The target was an ArsR family transcriptional regulator from a Burkholderiaceae bacterium.

Target sequence: MKLQCKHIPTRPILEFIGSFNGEWCFTFHNHERSVFNVIGDIPWNLALAKMRSLIRRGLVSGCGCGCRGDFVLTEKGKAYLNEAQ

Starting nanobody, numbered sequentially along the chain: EVQLVESGGGLVQAGGFLRLSCELRGSTTNFRVRAWFRQAPGKEREFVAGMDWKTYYAEFVKGRFTISRDNAKSTVYLQMSSLKPEDTAIYFCARPLIPVEEYREENFVYWGRGTQVTVSS

Here is the predicted structure of the unmutated complex.
């Protein structure tokens, strides 16, 4: 089965971003706040597509360009984390 | 291509300590999730400790083991102390393909060959 964005869990990504208390998260490799540390052992374009999906859904603010990111949780993203599982 | 290499196992007396190492080789990503599992003879493989940006421990650990990492060496450690004979097992390092919400064996794709830990009375 080929991995798609829907197979990548959203909650761990949002928890990671939220753990930095509003500091930006990035697409840079080898940075402690890089989302690529948490998103999976997956192709770069799939990881970026997942981040674009989270931005489109209003859960994450930032740029899906692949250069920098500057990701933070939106209020909707924070509300997502407060929902019961 | 991706390979997990465990080391640091051995024979130790009850109450002793060991430090296990798990080196990741051949990875093309910086995905950080790593976990330790163990399997005693005749038993199912069970979760011991795991790490993403936070640490997670099985209840039987009760503060005796500490998981840590050295990202420059792509290595995760398991510092084991107050070892008991029931800790005798093969300890495996494992890595999933995507983030895990539970540290269950079936969620992990890459496995090391394991390192034997034997705790004598």
């Amino acid at each position: 089965m080929k991995l798609q964005c829907k197979h990548i869990p959203t909650r761990p990504i949002l928890e990671f971003i939220g753990s930095f208390n509003g500091e930006w998260c990035f697409t840079f490799h080898n940075h402690e706040r890089s989302v690529f540390n948490v998103i999976g052992d997956i192709p770069w374009n799939l990881a970026l597509a997942k981040m674009r999906s989270l931005i489109r859904r209003g859960l994450v603010s930032g740029c899906g360009c692949g250069c920098r990111g500057d990701f933070v949780l939106t209020e909707k993203g924070k509300a997502y984390l407060n929902e019961a599982q | 291509e991706v390979q997990l290499v465990e080391s640091g196992g051995g024979l130790v007396q009850a109450g002793g300590f060991l430090r296990l190492s798990c080196e990741l080789r051949g990875s093309t990503t910086n995905f950080r999730v790593r976990a330790w599992f163990r399997q005693a003879p005749g038993k199912e493989r069970e979760f011991v400790a795991g790490m993403d940006w936070k640490t997670y421990y099985a209840e039987f650990v009760k503060g005796r083991f500490t998981i840590s990492r050295d990202n420059a060496k792509s290595t995760v450690y398991l510092q084991m102390s107050s070892l008991k004979p029931e800790d005798t097992a093969i300890y495996f390092c494992a890595r999933p393909l995507i983030p895990v919400e539970e540290y269950r064996e079936e969620n992990f794709v890459y496995w090391g060959r394991g390192t034997q830990v034997t705790v004598s009375s």

All the structures and effects described here were predicted, and none was checked by experiment.

The first trial changed binder Arg32 to Tyr in CDR1 and was predicted to be helpful. Both residues lay against target Asn37 and shared a backbone hydrogen bond with it, but tyrosine also reached Val38. The benefit may have owed as much to removing a long, positively charged side chain as to that extra contact. This design became the reference.

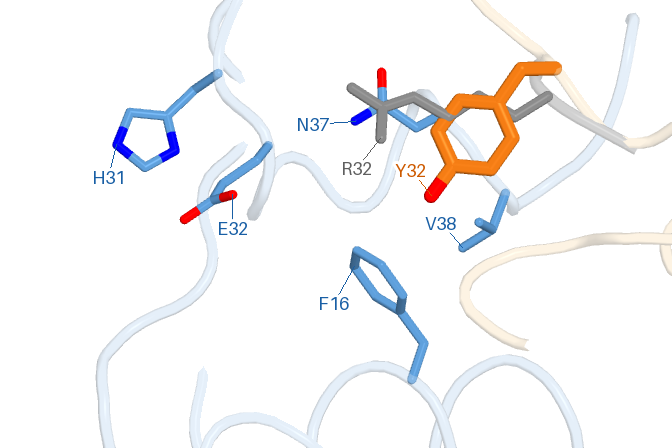
Arg32 to Tyr near target Asn37 and Val38, with the old side chain in gray, the new one in orange and target residues in blue. The close-ups each come from a single predicted structure, whose polar contacts are dashed; the description keeps to bonds found in a majority of the models.

Mutating Tyr110 to Glu in CDR3 gave a design expected to be a weaker binder. The tyrosine's hydrogen bond to target Asp41 disappeared, and binder Leu97 lost its packing against Leu3 and Asp41. A carboxylate was probably a poor neighbor for the acidic Asp41, and it was not kept.

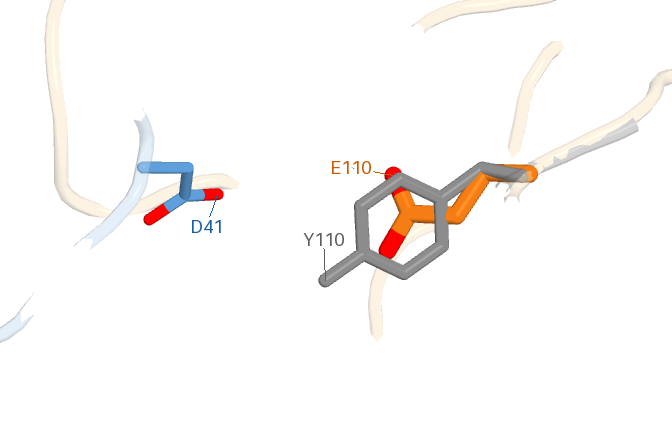
Tyr110 to Glu beside target Asp41.

The next trial combined Ser27 to Ile in CDR1 with Leu97 to Pro in CDR3. The predicted effect was strongly negative, and the binder could no longer be placed reliably. Ser27 had only grazed target Asp41, whereas Leu97 had rested on Leu3 and Asp41 and hydrogen-bonded to the latter through its backbone. Proline lacks an amide hydrogen and restricts the chain, making it the likelier cause, though the two were not tested separately.

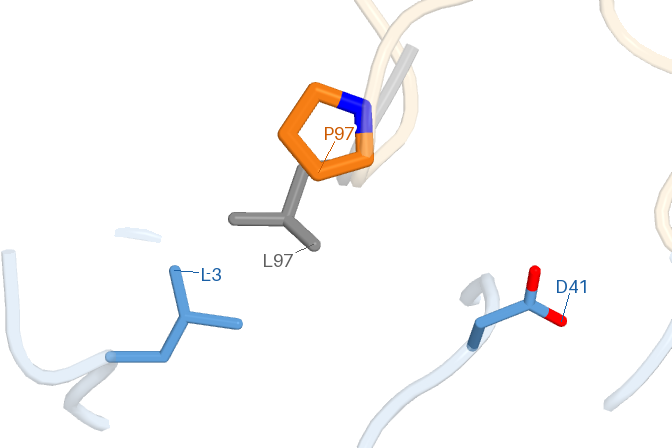
Leu97 to Pro near target Leu3 and Asp41.

Asn30 to Leu in CDR1, together with Ile98 to Asn in CDR3, was predicted to be very harmful, again leaving the binding mode uncertain. Binder Asn30 had made only glancing contacts, but Ile98 had sat against target Leu3 and Pro9. A polar amide plausibly suited that nonpolar patch badly, although the other mutation may have contributed. Neither was retained.

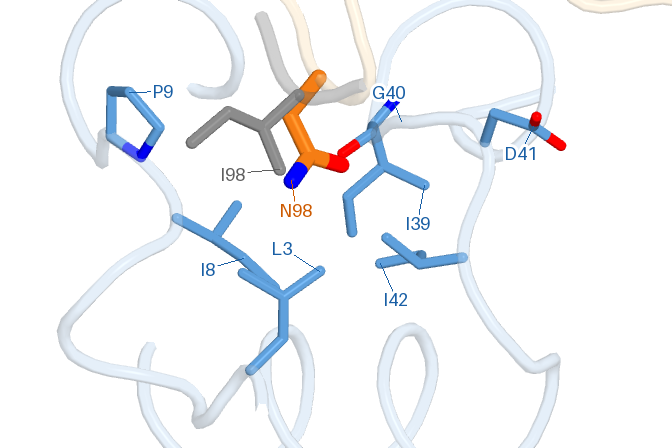
Ile98 to Asn, overlaid on the earlier design's pose, near target Leu3, Ile8 and Pro9.

With Ser27 to Thr and, in CDR3, Arg95 to Lys, the nanobody was expected to bind more weakly. Residue 27 still just brushed target Asp41, and lysine preserved the salt bridge to it. Elsewhere, binder Phe31 gained a backbone hydrogen bond to Phe36, while Trp53 lost Phe16 and Glu101 lost Pro9 and Pro12. Keeping the charge apparently did not guarantee the same fit, but the pair could not be disentangled, and the reference stood.

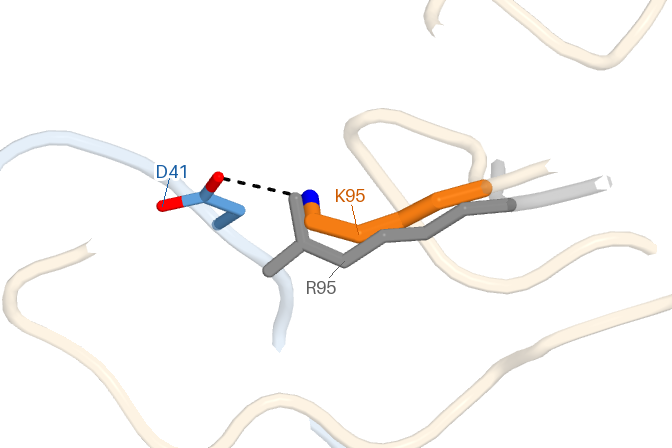
Arg95 to Lys beside target Asp41.

Lys54 to Arg in CDR2 and Pro99 to Val in CDR3 were then made together, with a large positive predicted effect. Lysine had found no lasting partner, whereas arginine formed a salt bridge with target Glu15. Valine kept proline's packing on target Pro9, Pro12 and Ile39 and added a backbone hydrogen bond to Ile39, probably through its newly available amide hydrogen. Binder Leu97 and Ile98 also reached Ile42 and Ile8, respectively, although Leu97's packing on Asp41 and Tyr110's bond to it lapsed. Either mutation could have driven the gain, and both entered the new reference.

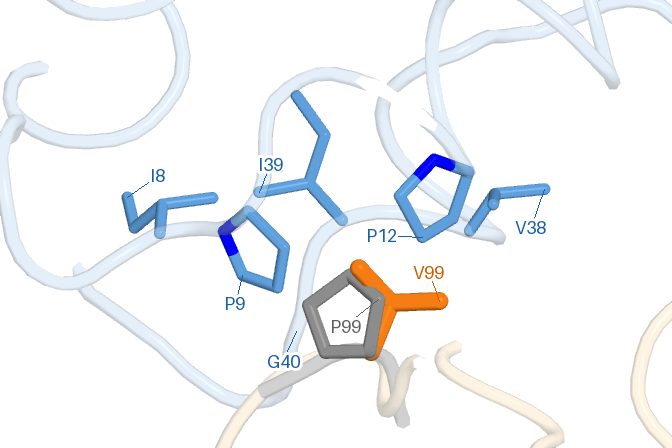
Pro99 to Val among target Pro9, Pro12 and Ile39.

Changing Val99 to Tyr was expected to make a much weaker binder. The backbone bond survived, but the side chain traded target Ile39 for Val38, and binder Thr29 and Phe31 both lost Asp41. New contacts with target His7 and Phe16 did not compensate. The ring was probably too large for the site and shifted the binder, so valine stayed.

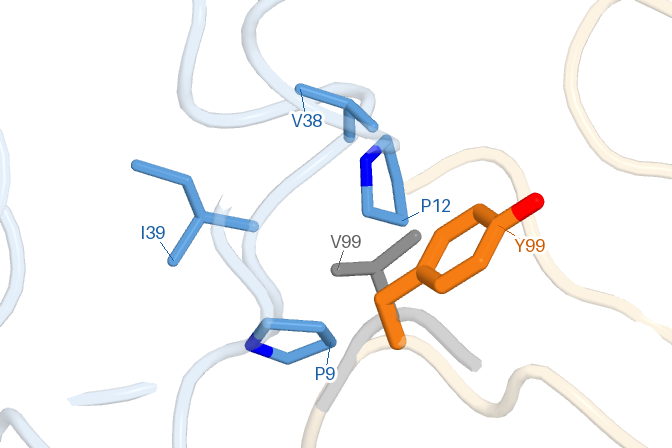
Val99 to Tyr near target Pro9, Pro12, Val38 and Ile39.

Next door in CDR3, Val100 to Ile was predicted to be harmless, with no clear gain. Both side chains hardly reached target Pro12, so the extra carbon presumably had little to act on. The reference was unchanged.

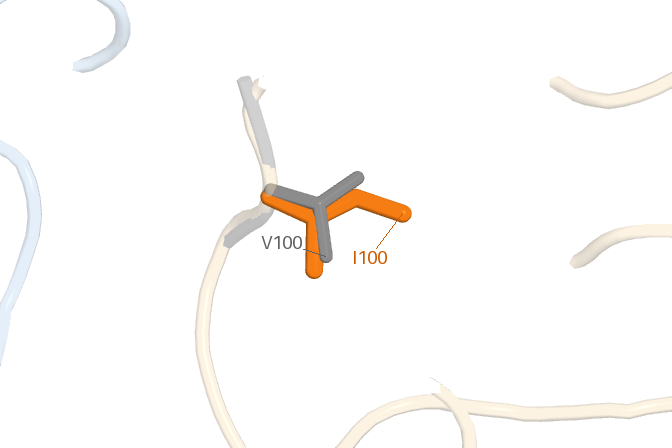
Val100 to Ile, with no target residue close enough to be drawn.

For Arg54 to Pro, the predicted effect was strongly negative. The salt bridge to target Glu15 vanished, and neighboring binder Trp53 left Pro12 and Val38 for Ser19. Proline may therefore have both removed a useful charge and reshaped CDR2. Arginine was retained.

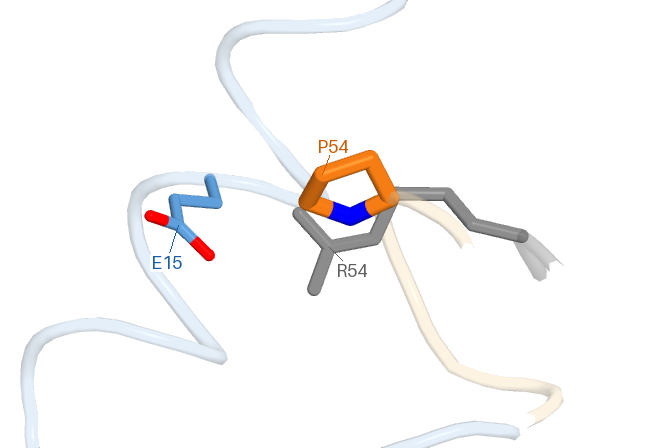
Arg54 to Pro beside target Glu15.

The mutation Ile98 to Leu was expected to give a stronger binder. Leucine kept the contacts with target Leu3, Ile8 and Pro9 and added His7. Binder Leu97 moved from Ile42 back onto Asp41, and Tyr110 regained its hydrogen bond there. Moving the branch one carbon outward seemed to fit this largely nonpolar patch better, and the design became the reference.

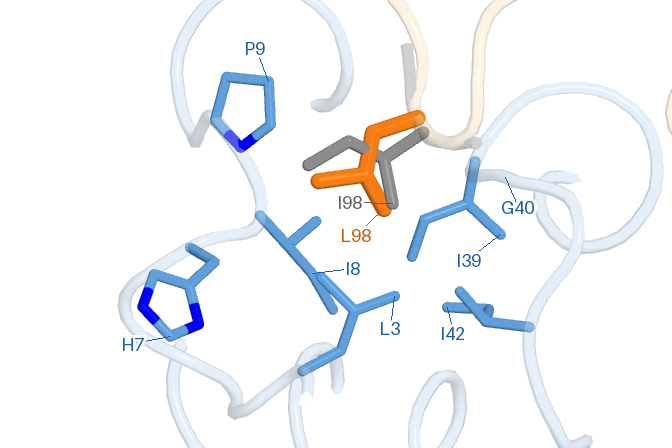
Ile98 to Leu near target Leu3, His7, Ile8 and Pro9.

In CDR1, Thr29 to Tyr was predicted to be very harmful. Threonine had nestled against target Asp41 and hydrogen-bonded to it, while tyrosine lay against His29 instead. Binder Tyr110 also lost Asp41, and Leu98 lost His7. The larger residue probably could not hold its hydroxyl close to the aspartate, and it was dropped.

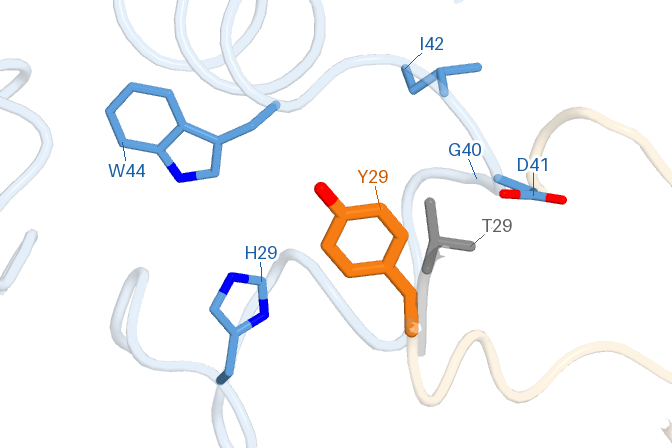
Thr29 to Tyr near target His29 and Asp41.

Pairing Tyr32 to Trp with Leu98 to Met had a negative predicted effect. Tryptophan kept tyrosine's contacts and added target Glu32, but methionine gave up Leu3, and binder Leu97 and Tyr110 each lost an interaction with Asp41. A looser fit of CDR3 could explain the result, though neither mutation could be singled out. Both were set aside.

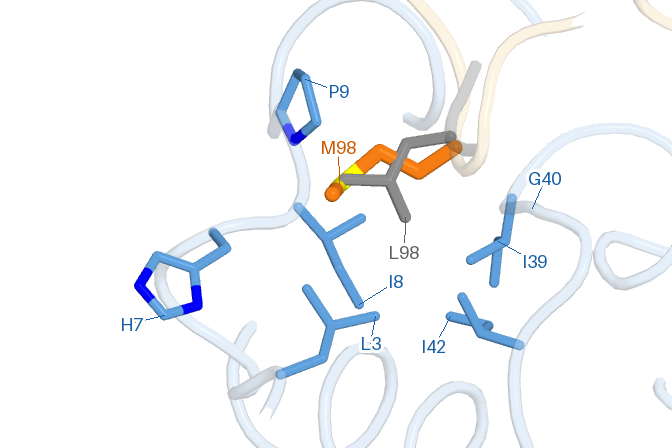
Leu98 to Met near target Leu3, His7, Ile8 and Pro9.

Tyr32 to Asp was predicted to be roughly neutral. Aspartate only skimmed target Asn37, losing the backbone bond and the packing on Val38, and binder Thr29 came away from Asp41. New contacts from binder Asn30 to Asn37 and from Glu101 to Arg11 may have compensated. The aromatic ring thus appeared dispensable, suggesting that the earlier gain here came partly from losing arginine. Tyrosine remained in the reference.

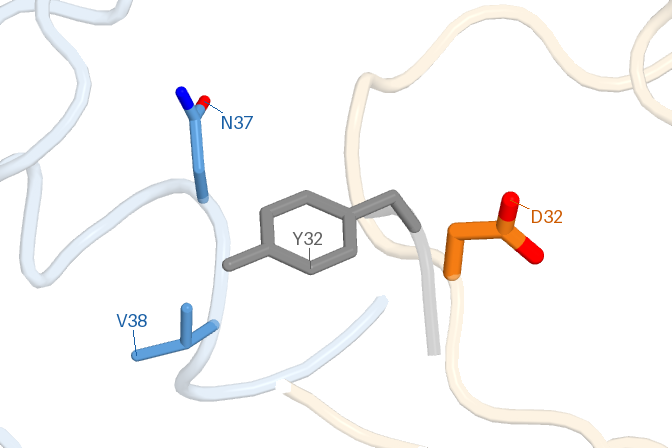
Tyr32 to Asp beside target Asn37 and Val38.

A design carrying Leu98 to Asp was expected to be a far weaker binder, and no dependable pose emerged. Leucine had covered target Leu3, His7, Ile8 and Pro9, where a short, charged side chain would probably shed water with little in return. The mutation was discarded.

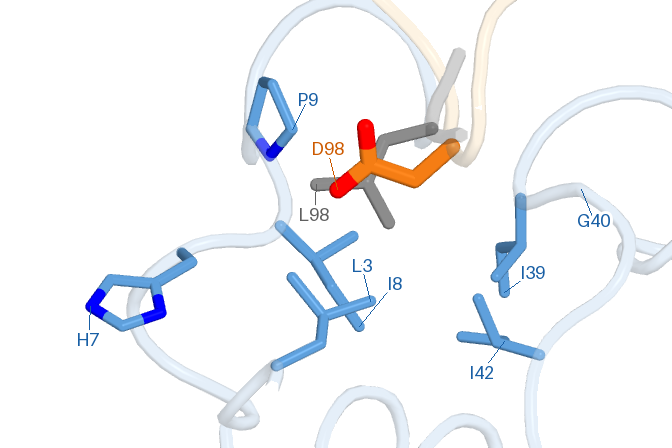
Leu98 to Asp near target Leu3, His7, Ile8 and Pro9.

Phe31 to Asn, in CDR1, was predicted to be very harmful. The ring had spanned target Val38, Ile39, Gly40 and Asp41, whereas asparagine made no persistent contact, and binder Thr29 lost its packing on Asp41. This stretch seemed to need a broad nonpolar face, so phenylalanine stayed.

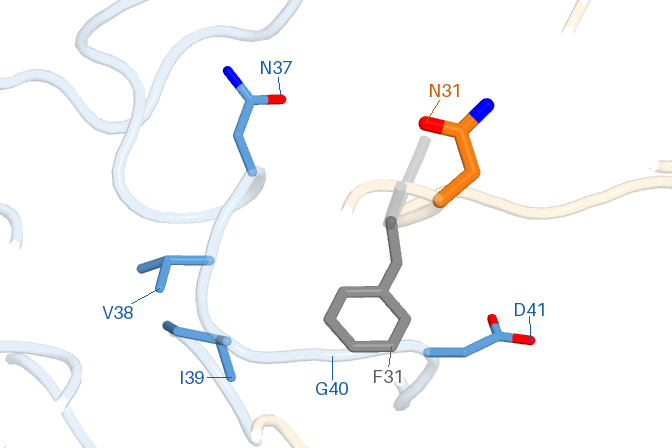
Phe31 to Asn along target Val38, Ile39, Gly40 and Asp41.

When Thr29 to Tyr was combined with Val33 to Ile, also in CDR1, the predicted effect was strongly negative. Tyrosine again exchanged target Asp41 for His29. Isoleucine packed on Val38, which valine had scarcely reached, but CDR3 lost Leu3 and His7. Since the tyrosine alone had been very unfavorable, it probably accounted for the result. Isoleucine did not rescue it, and neither was kept.

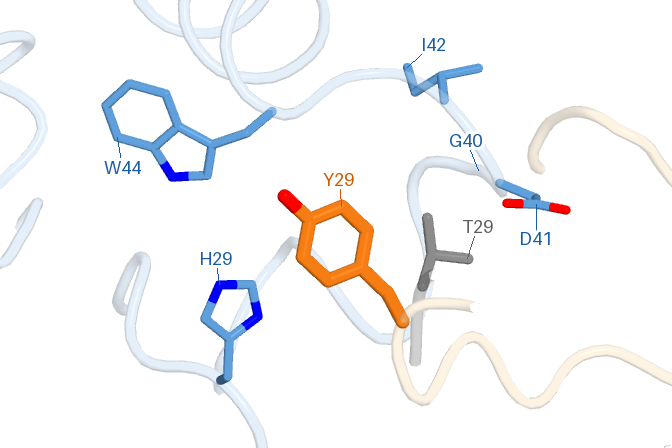
Thr29 to Tyr near target His29, Gly40 and Asp41.

With Phe31 to Leu, much weaker binding was expected. Leucine still touched target Val38 and Gly40 but missed Ile39 and Asp41, while binder Thr29 lost its packing on Asp41 and Val99 lost Pro9. Hydrophobicity alone was apparently insufficient without the ring's flat, extended shape, and the reference held.

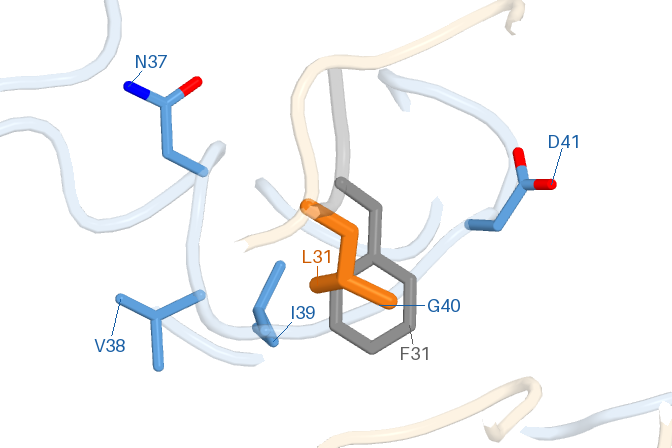
Phe31 to Leu along target Val38, Ile39, Gly40 and Asp41.

Val99 to Trp was predicted to be very harmful. The backbone bond to target Ile39 persisted, but the side chain packed only on Pro12, and binder Leu98 lost His7, Ile8 and Pro9. As with tyrosine, the bulk probably pushed CDR3 out of place, and valine was kept.

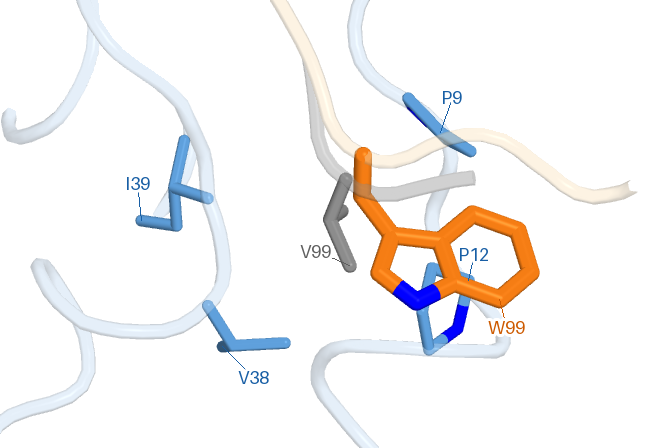
Val99 to Trp near target Pro9, Pro12 and Ile39.

The best design overall carried Arg32 to Tyr, Lys54 to Arg, Ile98 to Leu and Pro99 to Val. It had a confidently modelled interface and was expected to be a much stronger binder than the starting nanobody.

Its sequence: EVQLVESGGGLVQAGGFLRLSCELRGSTTNFYVRAWFRQAPGKEREFVAGMDWRTYYAEFVKGRFTISRDNAKSTVYLQMSSLKPEDTAIYFCARPLLVVEEYREENFVYWGRGTQVTVSS

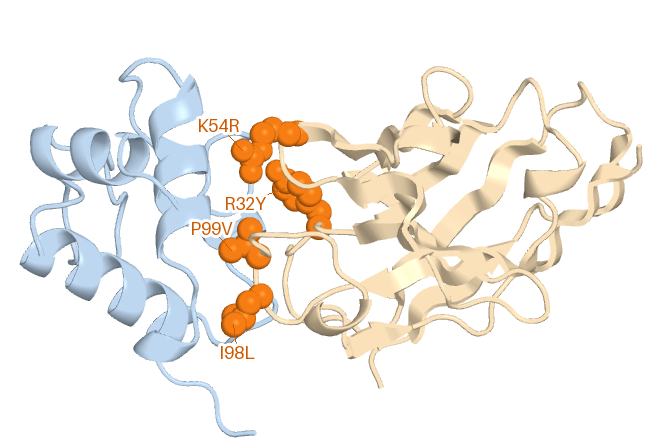
The final complex, with the target in pale blue, the binder in pale orange and side chains that differed from the start as orange spheres.

The predictions favored a binder that gripped the target's Val38 to Asp41 stretch with an aromatic ring at 31 and surrounded Asp41 with a small hydroxyl at 29, Arg95, the backbone of Leu97 and Tyr110. Around target Leu3 to Pro12, they favored branched aliphatic residues: leucine at 98 and a compact valine at 99, its backbone bonded to Ile39. Trp53, never varied, covered the helix bearing Pro12, Glu15 and Phe16, with Arg54 supplying a positive charge for Glu15. Position 32 accepted tyrosine or aspartate, and position 100 valine or isoleucine. The models argued against bulky rings at 29 or 99, smaller side chains at 31, acids at 98 or 110, and proline at 54. From paired mutations only, they also cautioned against proline at 97, asparagine at 98 and lysine at 95.